# Editing a minibinder against serine acetyltransferase

The target is a bacterial serine acetyltransferase.

Target sequence: MIRTKEDLRTYIAADRKAQPPAKSLIKRHFDDVTKMKTLLRKSEYHHNNPGVIHKLLYCFHWWRCKRIQRSYCSELWPNVFGKGLMIWHPERIIVNGAARVGDYCSLSSGVVIAHSNHENPVIGDYVELMIDSKVLGGVHVADHVRIGANALVLKDIDEADTTWAGQPAHKIGATGTVEHPIPTIAKMED

Starting binder: SKRRMYSVYAYRNGKPVVRMYRSEDGESFTVEYVDENGRKRSKTFKDKEEARIFAYKQARKWKQ

Predicted complex (target, then binder):
């Protein structure tokens, strides 16, 4: 959660390391994903702090963030995602504000993370949600899980480093997310 | 009644043998594992990445 300026810098740096901004000045101007994530993090920082100035800055950054979200028919909320968020295609992403997702999550277009029966998903770190995949209800998803394109997750996925697909989702592989672009497992000494 | 967030890194005979828990405040990470004598052990870390690396090392013992 972003509470301090140092947290804000850490989250933005992690987001940009995981998904580098466009290098060209012209392409950078049209990099809506980087803009949206930056505005999201600034919104989180101000949302999580008391005072009139923070409330005003929250409204300013959040309004700008929501404008970009609306242009892609997407709905994202503060304090859902850990650091290092990757959004490969921003279209039609719907996320409930009470969901919780860990660090270094990757999303693509059409992903849904939503409640069912007033229960919201809790998703671990390094989880890949491929295009049009859905995680619904009070389910738990372990770290390093890959959820395949168009998969529908309605039950807990407790096993780390696995791949799931289908409607309803079932395990199709005993390998999970490759650390792209984040080399966290590279700290392991073999 | 609140469900604890955890990840299973290895099973044996359908039962978890290596898993990692997060504390509710997110400040610590505990890896539960089974040692060479079949005894349940745990090790607690403040660093998430160290906990994950340890869990992977323990899980390798169960992958053939």
């Amino acid at each position: 959660m972003i509470r301090t300026k140092e947290d804000l810098r850490t989250y933005i740096a992690a987001d940009r390391k995981a998904q580098p901004p466009a290098k060209s000045l012209i392409k950078r101007h049209f990099d809506d994903v980087t803009k949206m994530k930056t505005l999201l993090r600034k919104s989180e920082y101000h949302h999580n702090n008391p005072g009139v100035i923070h409330k005003l800055l929250y409204c300013f950054h959040w309004w700008r963030c929501k404008r970009i979200q609306r242009s892609y028919c997407s709905e994202l909320w503060p304090n859902v995602f850990g650091k290092g968020l990757m959004i490969w295609h921003p279209e039609r992403i719907i996320v409930n504000g009470a969901a919780r997702v860990g660090d270094y999550c990757s999303l693509s277009s059409g992903v849904v993370i939503a409640h069912s029966n007033h229960e919201n998903p809790v998703i671990g770190d390094y989880v890949e949600l491929m295009i049009d995949s859905k995680v619904l209800g009070g389910v738990h998803v372990a770290d390093h899980v890959r959820i395949g394109a168009n998969a529908l997750v309605l039950k807990d996925i407790d096993e780390a480093d696995t791949t799931w697909a289908g409607q309803p989702a079932h395990k199709i592989g005993a390998t999970g997310t490759v650390e792209h672009p984040i080399p966290t497992i590279a700290k392991m000494e073999d | 009644s609140k469900r604890r967030m955890y990840s299973v890194y290895a099973y044996r005979n359908g039962k978890p043998v290596v898993r990692m828990y997060r504390s509710e405040d997110g400040e610590s990470f505990t890896v539960e594992y089974v040692d060479e004598n079949g005894r349940k052990r745990s090790k607690t870390f403040k660093d998430k990445e160290e906990a994950r690396i340890f869990a992977y090392k323990q899980a390798r013992k169960w992958k053939q």

All structures and outcomes here are computed, not measured, and real binding may differ.

## Step 1: M5Q/Y9F

Binder Met5, in a loop, rests on target Val122 and Gly124. Binder Tyr9, in the first strand, hydrogen-bonds to target Asp143 and touches Ala160. Is complex formation favoured or disfavoured by M5Q/Y9F?

Prediction: Disfavoured. No reliable binding arrangement emerges. Losing either a nonpolar side chain or a hydrogen-bonding hydroxyl could be responsible. The starting design remains the current lead.

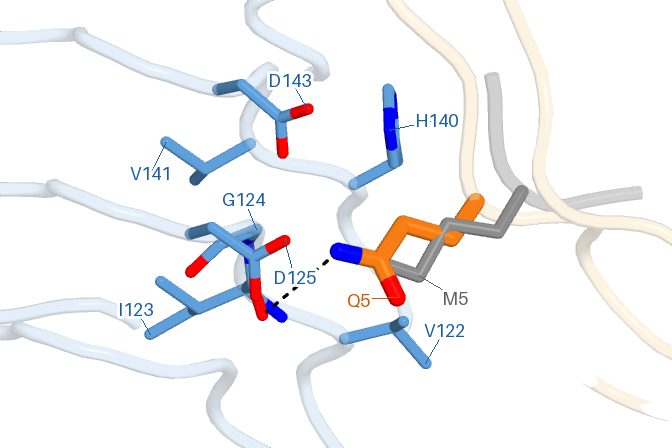
M5Q near target Val122 and Gly124, with the old side chain gray, the new one orange and target residues blue. The close-ups each come from a single predicted structure, whose polar contacts are dashed; a bond that most other predictions lack is treated as absent in the text.

## Step 2: M5F/Y6F/Y56R

Besides Met5, these edits replace binder Tyr6, a first-strand residue hydrogen-bonded to target His140 and Asp158, and binder Tyr56, a helix residue meeting target Asp161 and Met188. What is the expected binding outcome?

Prediction: Probably improved binding. Phe5 spreads across target Val122 to Gly124 and Val141 to Asp143. Phe6 still touches Asp158, and Arg56 forms a salt bridge with Asp161. Broader packing and charge pairing may both help. This becomes the current lead.

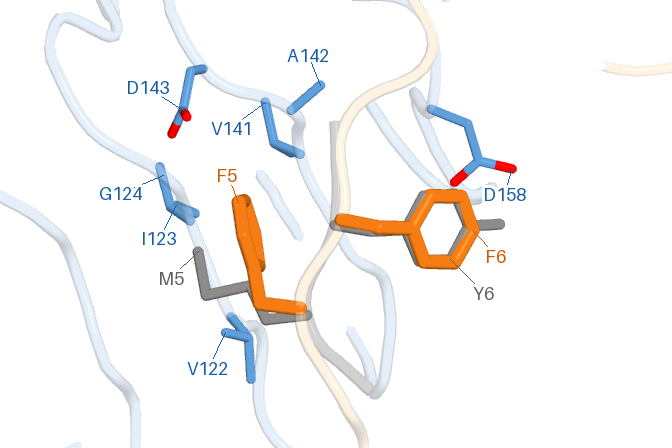
M5F and Y6F with target Val122 to Gly124 and Asp158.

## Step 3: F5Y/F6Y/Y11R

Binder Phe5 covers the target's Val122 patch, Phe6 touches target Asp158, and first-strand Tyr11 lies against target Glu159. In the model, do these edits tighten or loosen the complex?

Prediction: Neither; the modelled complex is about as stable. Tyr5 covers less of the patch but hydrogen-bonds to Asp143, Tyr6 makes a backbone hydrogen bond to His140, and Arg11 pairs with Asp158. Gains and losses may cancel. The current lead stays.

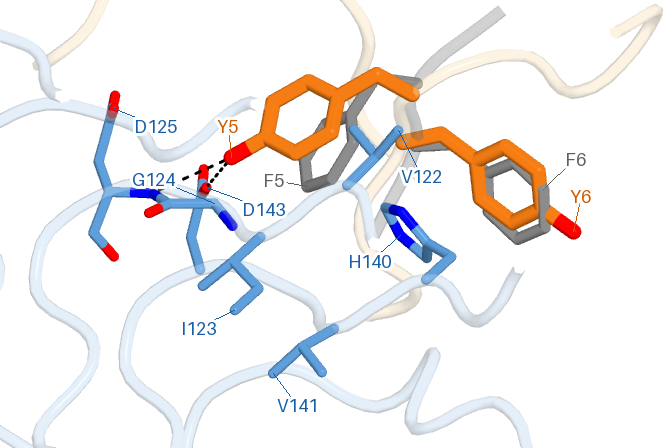
F5Y and F6Y with target Val122, His140 and Asp143.

## Step 4: F5P/F6L/V8L

Along with both phenylalanines, this step changes binder Val8, whose backbone hydrogen-bonds to that of target Asp158 and Ala160. Is complex formation favoured or disfavoured?

Prediction: Strongly disfavoured. The model cannot place the binder with confidence. Proline removes a broad ring and constrains the backbone, which may unsettle the neighbouring strand, though either leucine could contribute. The edits are dropped.

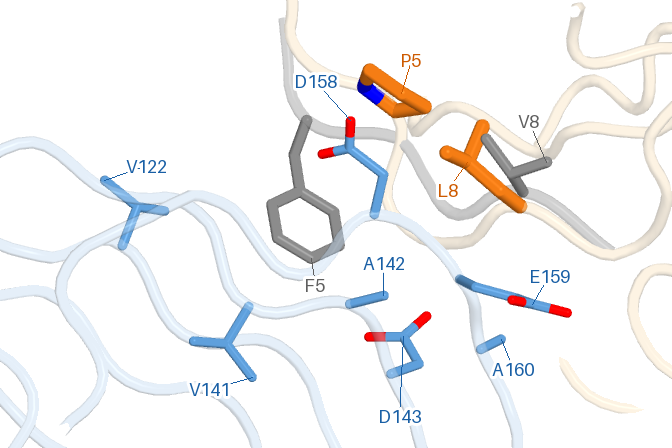
F5P and V8L, overlaid on the earlier pose, with target Val122, Asp158 and Ala160.

## Step 5: F5Y/F6V

Binder Phe5 lies on the target's Val122 patch and Phe6 against target Asp158. What binding outcome is expected from this pair of edits?

Prediction: Probably greatly diminished binding, with no dependable pose. Tyr5 was tolerated in step 3 alongside Tyr6 and Arg11, so the small valine or the absence of compensating edits may matter. The current lead is retained.

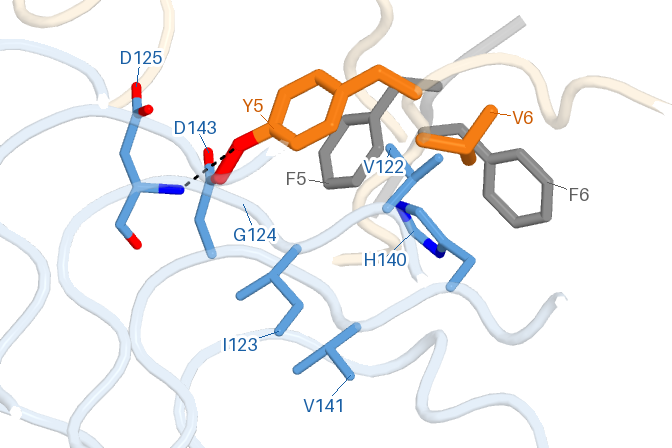
F5Y and F6V with target Val122, Gly124 and His140.

## Step 6: F6Y/S7Y/R52W

Next to binder Phe6, Ser7 touches target Ala142 and hydrogen-bonds to the Asp143 backbone. Binder Arg52, on the helix, contacts target His144 and pairs with Glu179. Does the modelled complex tighten or loosen?

Prediction: It loosens greatly, and the binder's placement becomes uncertain. Tyrosine may crowd the space serine occupies, and tryptophan cannot form arginine's salt bridge. Neither effect is isolated, and nothing is kept.

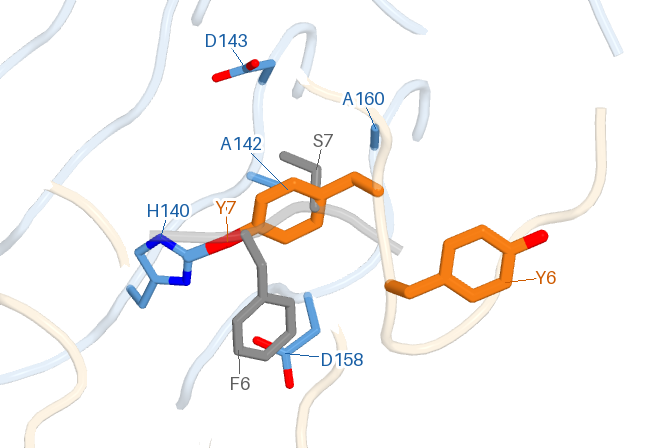
S7Y and F6Y with target His140, Ala142 and Asp143.

## Step 7: F5Y

This edit alone adds a hydroxyl to binder Phe5, which spans target Val122 to Gly124 and Val141 to Asp143. Is complex formation favoured or disfavoured?

Prediction: Disfavoured. Tyr5 keeps the first stretch but loses the second. The hydroxyl probably prevents the ring from settling against both. Phe5 stays.

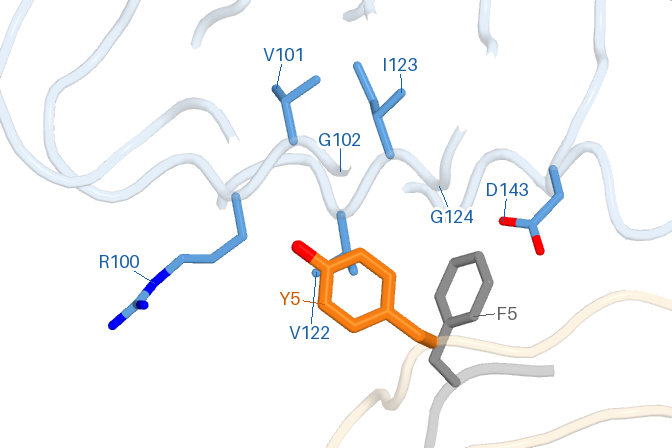
F5Y with target Val122 to Gly124 and Asp143.

## Step 8: Q58I

Binder Gln58 sits on the helix and makes no lasting contact with the target. What is the expected binding outcome of Q58I?

Prediction: Probably improved binding. Ile58 also stays clear of the target. Elsewhere, binder Arg52 gains a salt bridge to target Asp161, while Ser7 loses contact with Ala142. The effect seems indirect, perhaps through the binder's own packing. This becomes the current lead.

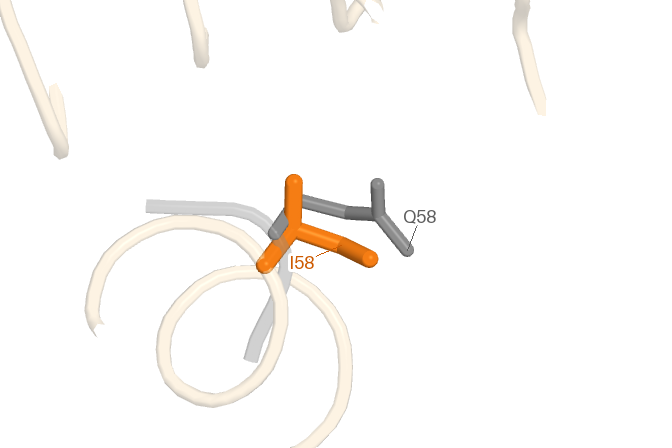
Q58I, with no target residue close enough to be drawn.

## Step 9: F5D/R56N

Binder Phe5 now covers target Val122 to Gly124 and His140 to Ala142, while Arg56 only grazes target Asp161. Do these edits tighten or loosen the modelled complex?

Prediction: Neither; it is essentially unchanged. Asp5 makes no stable contact and Asn56 merely brushes Asp161. Binder Arg4 moves onto target Val122, but Arg22 loses its salt bridge to Asp125, and binder Glu49 nears the like-charged Glu179. Arg4 may partly substitute for the ring, but the contacts do not really explain this tolerance. The current lead stays.

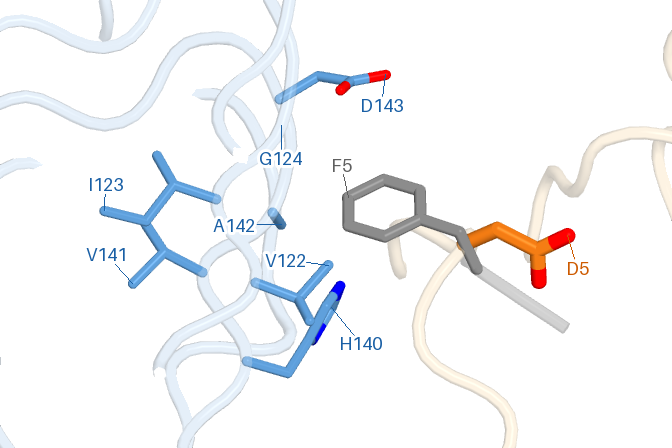
F5D with target Val122 to Gly124 and His140 to Asp143.

## Step 10: K48M

Binder Lys48, on the helix, forms salt bridges with target Asp125 and Asp143. Is complex formation favoured or disfavoured by K48M?

Prediction: Disfavoured. Met48 only rests against Asp143. Methionine has similar reach but no charge, suggesting that this acidic spot needs the positive group. Lys48 stays.

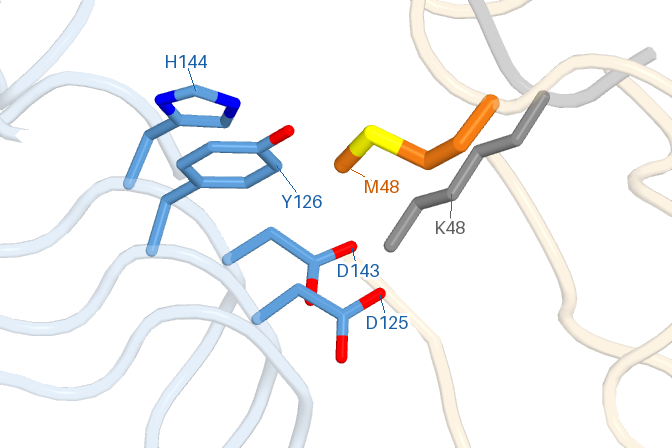
K48M with target Asp125 and Asp143.

## Step 11: F5L/Y9F/Y11F

Binder Phe5 fills the Val122 patch, while Tyr9 and Tyr11 lie against target Ala160 and Glu159 respectively. What is the expected binding outcome?

Prediction: Probably greatly diminished binding, with no trustworthy pose. Leucine offers less surface, and removing the hydroxyls may suit this acidic region poorly. Y9F also featured in step 1, but is never tested alone. The edits are discarded.

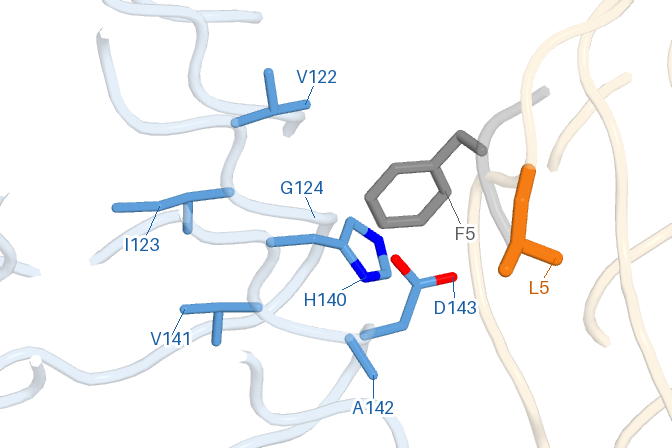
F5L with target Val122 to Gly124 and His140 to Asp143.

## Step 12: Y11R/E50K

Binder Tyr11 leans on target Glu159, and Glu50, on the binder's helix, has no steady partner on the target. In the model, does the complex tighten or loosen?

Prediction: It tightens. Arg11 forms salt bridges with Asp158 and Glu159, while Lys50 remains out of contact. Binder Arg3 gains contacts with target Gly138 and His140, and Ser7 regains Ala142, as Phe6 withdraws from His140 and Asp158. Both edits add positive charge, which plausibly suits this acidic site. This becomes the current lead.

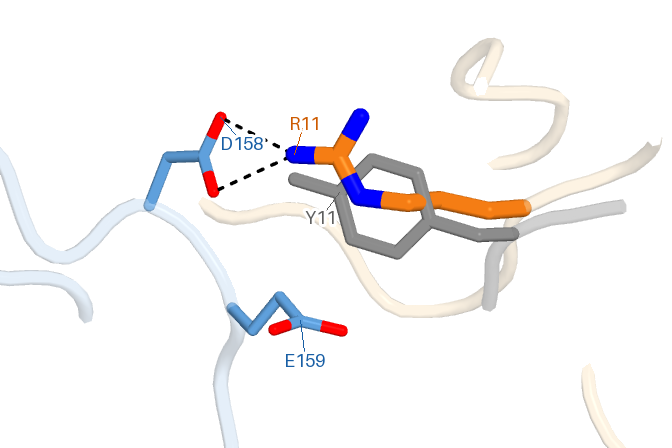
Y11R with target Asp158 and Glu159.

## Step 13: R3K/F6L

Binder Arg3, in the loop, hydrogen-bonds to the target's Gly138 backbone, lies on His140 and pairs with Asp156. Binder Phe6 only skims target Ala142 and Asp158. Is complex formation favoured or disfavoured?

Prediction: Strongly disfavoured. Lys3 holds no lasting contact, and Phe5 slips off target Val122 to Gly124, although Leu6 gains a backbone hydrogen bond to His140. Arginine's flat, hydrogen-bonding tip may matter beyond its charge, but F6L could share responsibility. Neither edit is kept.

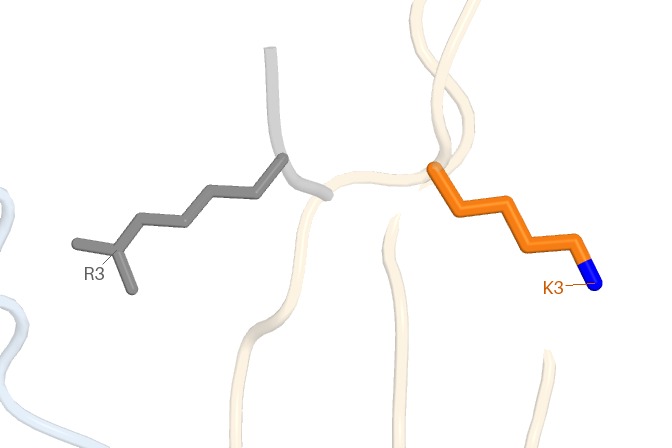
R3K, with the old binder overlaid on the new pose and no target residue near enough to draw.

## Step 14: R4V/F6L/S7Q

Binder Arg4, in the loop, brushes target His140, Phe6 is in light contact, and Ser7 sits against target Ala142 and the Asp143 backbone. What binding outcome is expected?

Prediction: Probably diminished binding. Val4 and Leu6 make little or no contact, while Gln7 reaches Ala142, Asp143 and Ala160. However, the binder shifts, and Arg3 loses Gly138, His140 and Asp156. The longer glutamine may contribute to that displacement. The current lead stands.

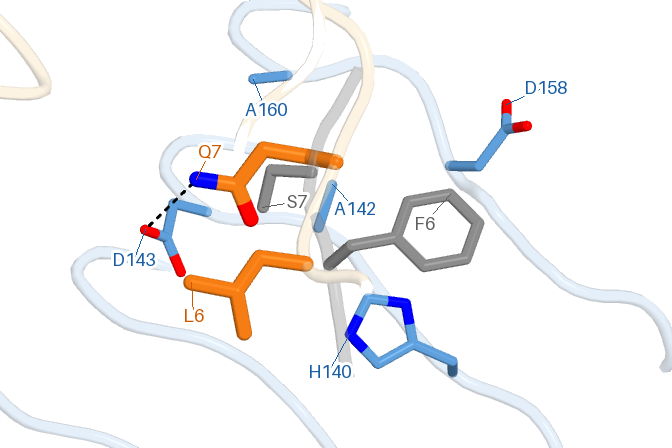
S7Q and F6L with target Ala142, Asp143 and Ala160.

## Step 15: F5Y

This edit returns in the current lead, where binder Phe5 spans target Val122 to Gly124 and His140 to Ala142. Does it tighten or loosen the modelled complex?

Prediction: It loosens the complex greatly. Tyr5 retains only Val122 and His140. Binder Arg22 loses its salt bridge to target Asp143, and Lys48 trades Asp103 for Asp143. As in step 7, the hydroxyl seems to spoil the ring's fit. Phe5 stays.

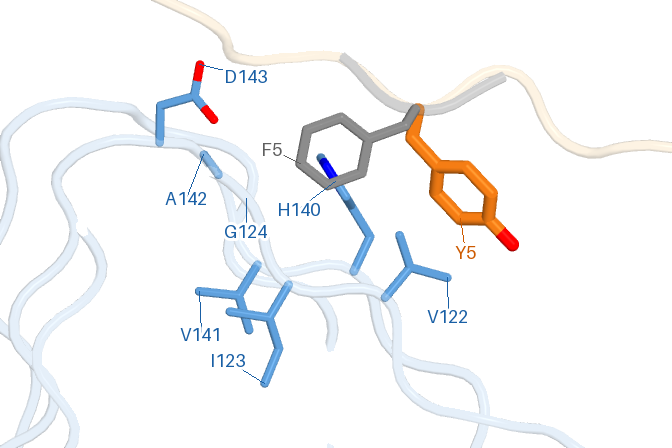
F5Y with target Val122, Gly124 and His140.

## Step 16: F5E

Here an acidic side chain replaces binder Phe5 on the same target patch. Is complex formation favoured or disfavoured?

Prediction: Strongly disfavoured. Glu5 scarcely reaches Val122 and His140. Binder Arg3 loses its partners, although Phe6 regains target His140 and Asp158. Lost packing may disturb the loop, but charge alone is an incomplete explanation, since Asp5 was tolerated with R56N in an earlier lead. The edit is dropped.

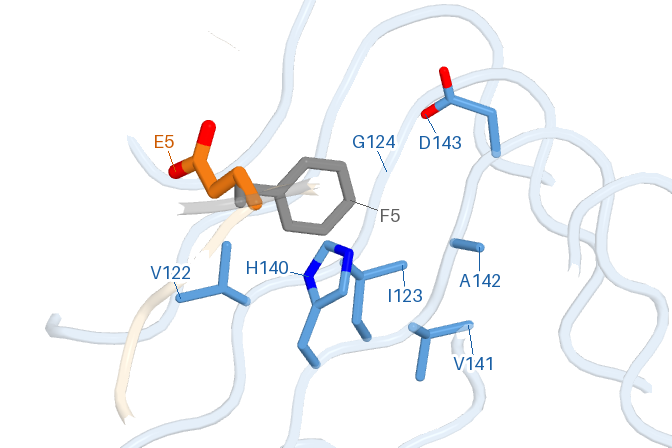
F5E with target Val122 and His140.

## Step 17: R3Y/V8M

Binder Arg3 engages target Gly138, His140 and Asp156, and Val8 pairs its backbone with target Asp158 and Ala160. What is the expected binding outcome?

Prediction: Probably greatly diminished binding. Met8 preserves the backbone pairing and also touches Glu159, but Tyr3 finds no stable partner. Binder Phe5 loses target Val122 and Ile123, and Arg11 loses Asp158. Removing Arg3 may release the loop, though methionine could also disturb Arg11. The current lead is unchanged.

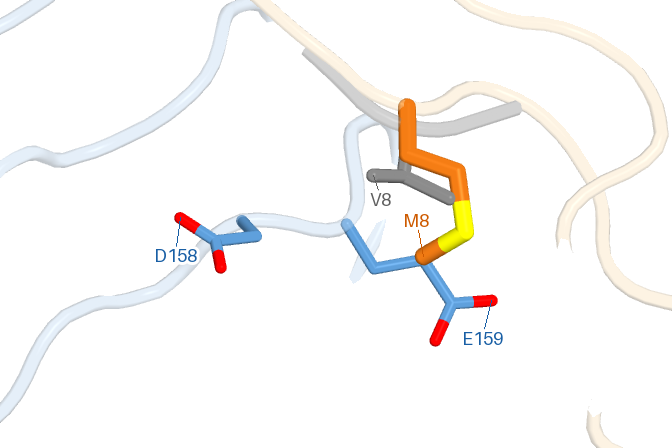
V8M with target Asp158 and Glu159.

## Step 18: R11N

Binder Arg11 forms salt bridges with target Asp158 and Glu159. In the model, does R11N tighten or loosen the complex?

Prediction: It loosens the complex greatly, leaving no convincing pose. Short, neutral asparagine probably offers neither arginine's charge pairing nor the packing of the original tyrosine. Arg11 stays.

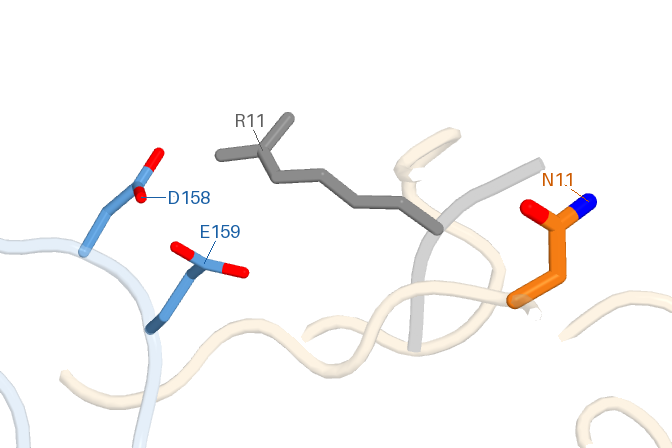
R11N, overlaid on the earlier pose, with target Asp158 and Glu159.

## What this target wants

The best design comes from step 12 and carries M5F/Y6F/Y11R/E50K/Y56R/Q58I. It has a confidently modelled interface and is predicted to bind far better than the starting design.

Final binder: SKRRFFSVYARRNGKPVVRMYRSEDGESFTVEYVDENGRKRSKTFKDKEKARIFARKIARKWKQ

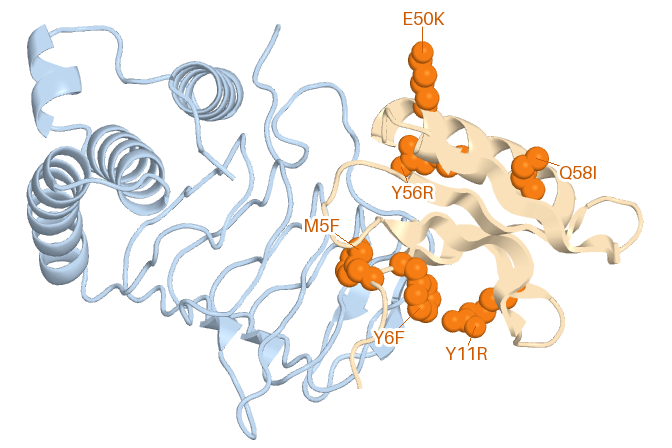
The final complex, with the target pale blue, the binder pale orange and changed side chains as orange spheres.

The predictions favour positive side chains facing the target's acidic loops. Binder Arg3 meets target Asp156, Arg11 meets Asp158 and Glu159, and Lys48 meets Asp103 and Asp125. Binder Arg22, Arg52 and Arg56 add salt bridges among target Asp125, Asp143, Asp161 and Glu179. Single edits support keeping Arg11 and Lys48, whereas Arg56 appears less critical.

They also favour phenylalanine at binder position 5, spanning the target's Val122 and His140 stretches, although F5D/R56N shows that it is not always required. In the first strand, small Ser7 fits against target Ala142, Val8 supplies backbone pairing, and Tyr9 rests on Ala160. Away from the interface, Ile58 is favoured, and Lys50 may help.

The predictions argue against tyrosine or glutamate at binder position 5 and against neutral replacements for Arg11 or Lys48. Replacing Arg3 or Tyr9, enlarging Ser7 or Val8, and removing the aromatic ring at position 6 also look risky, though those edits are only tested in combination.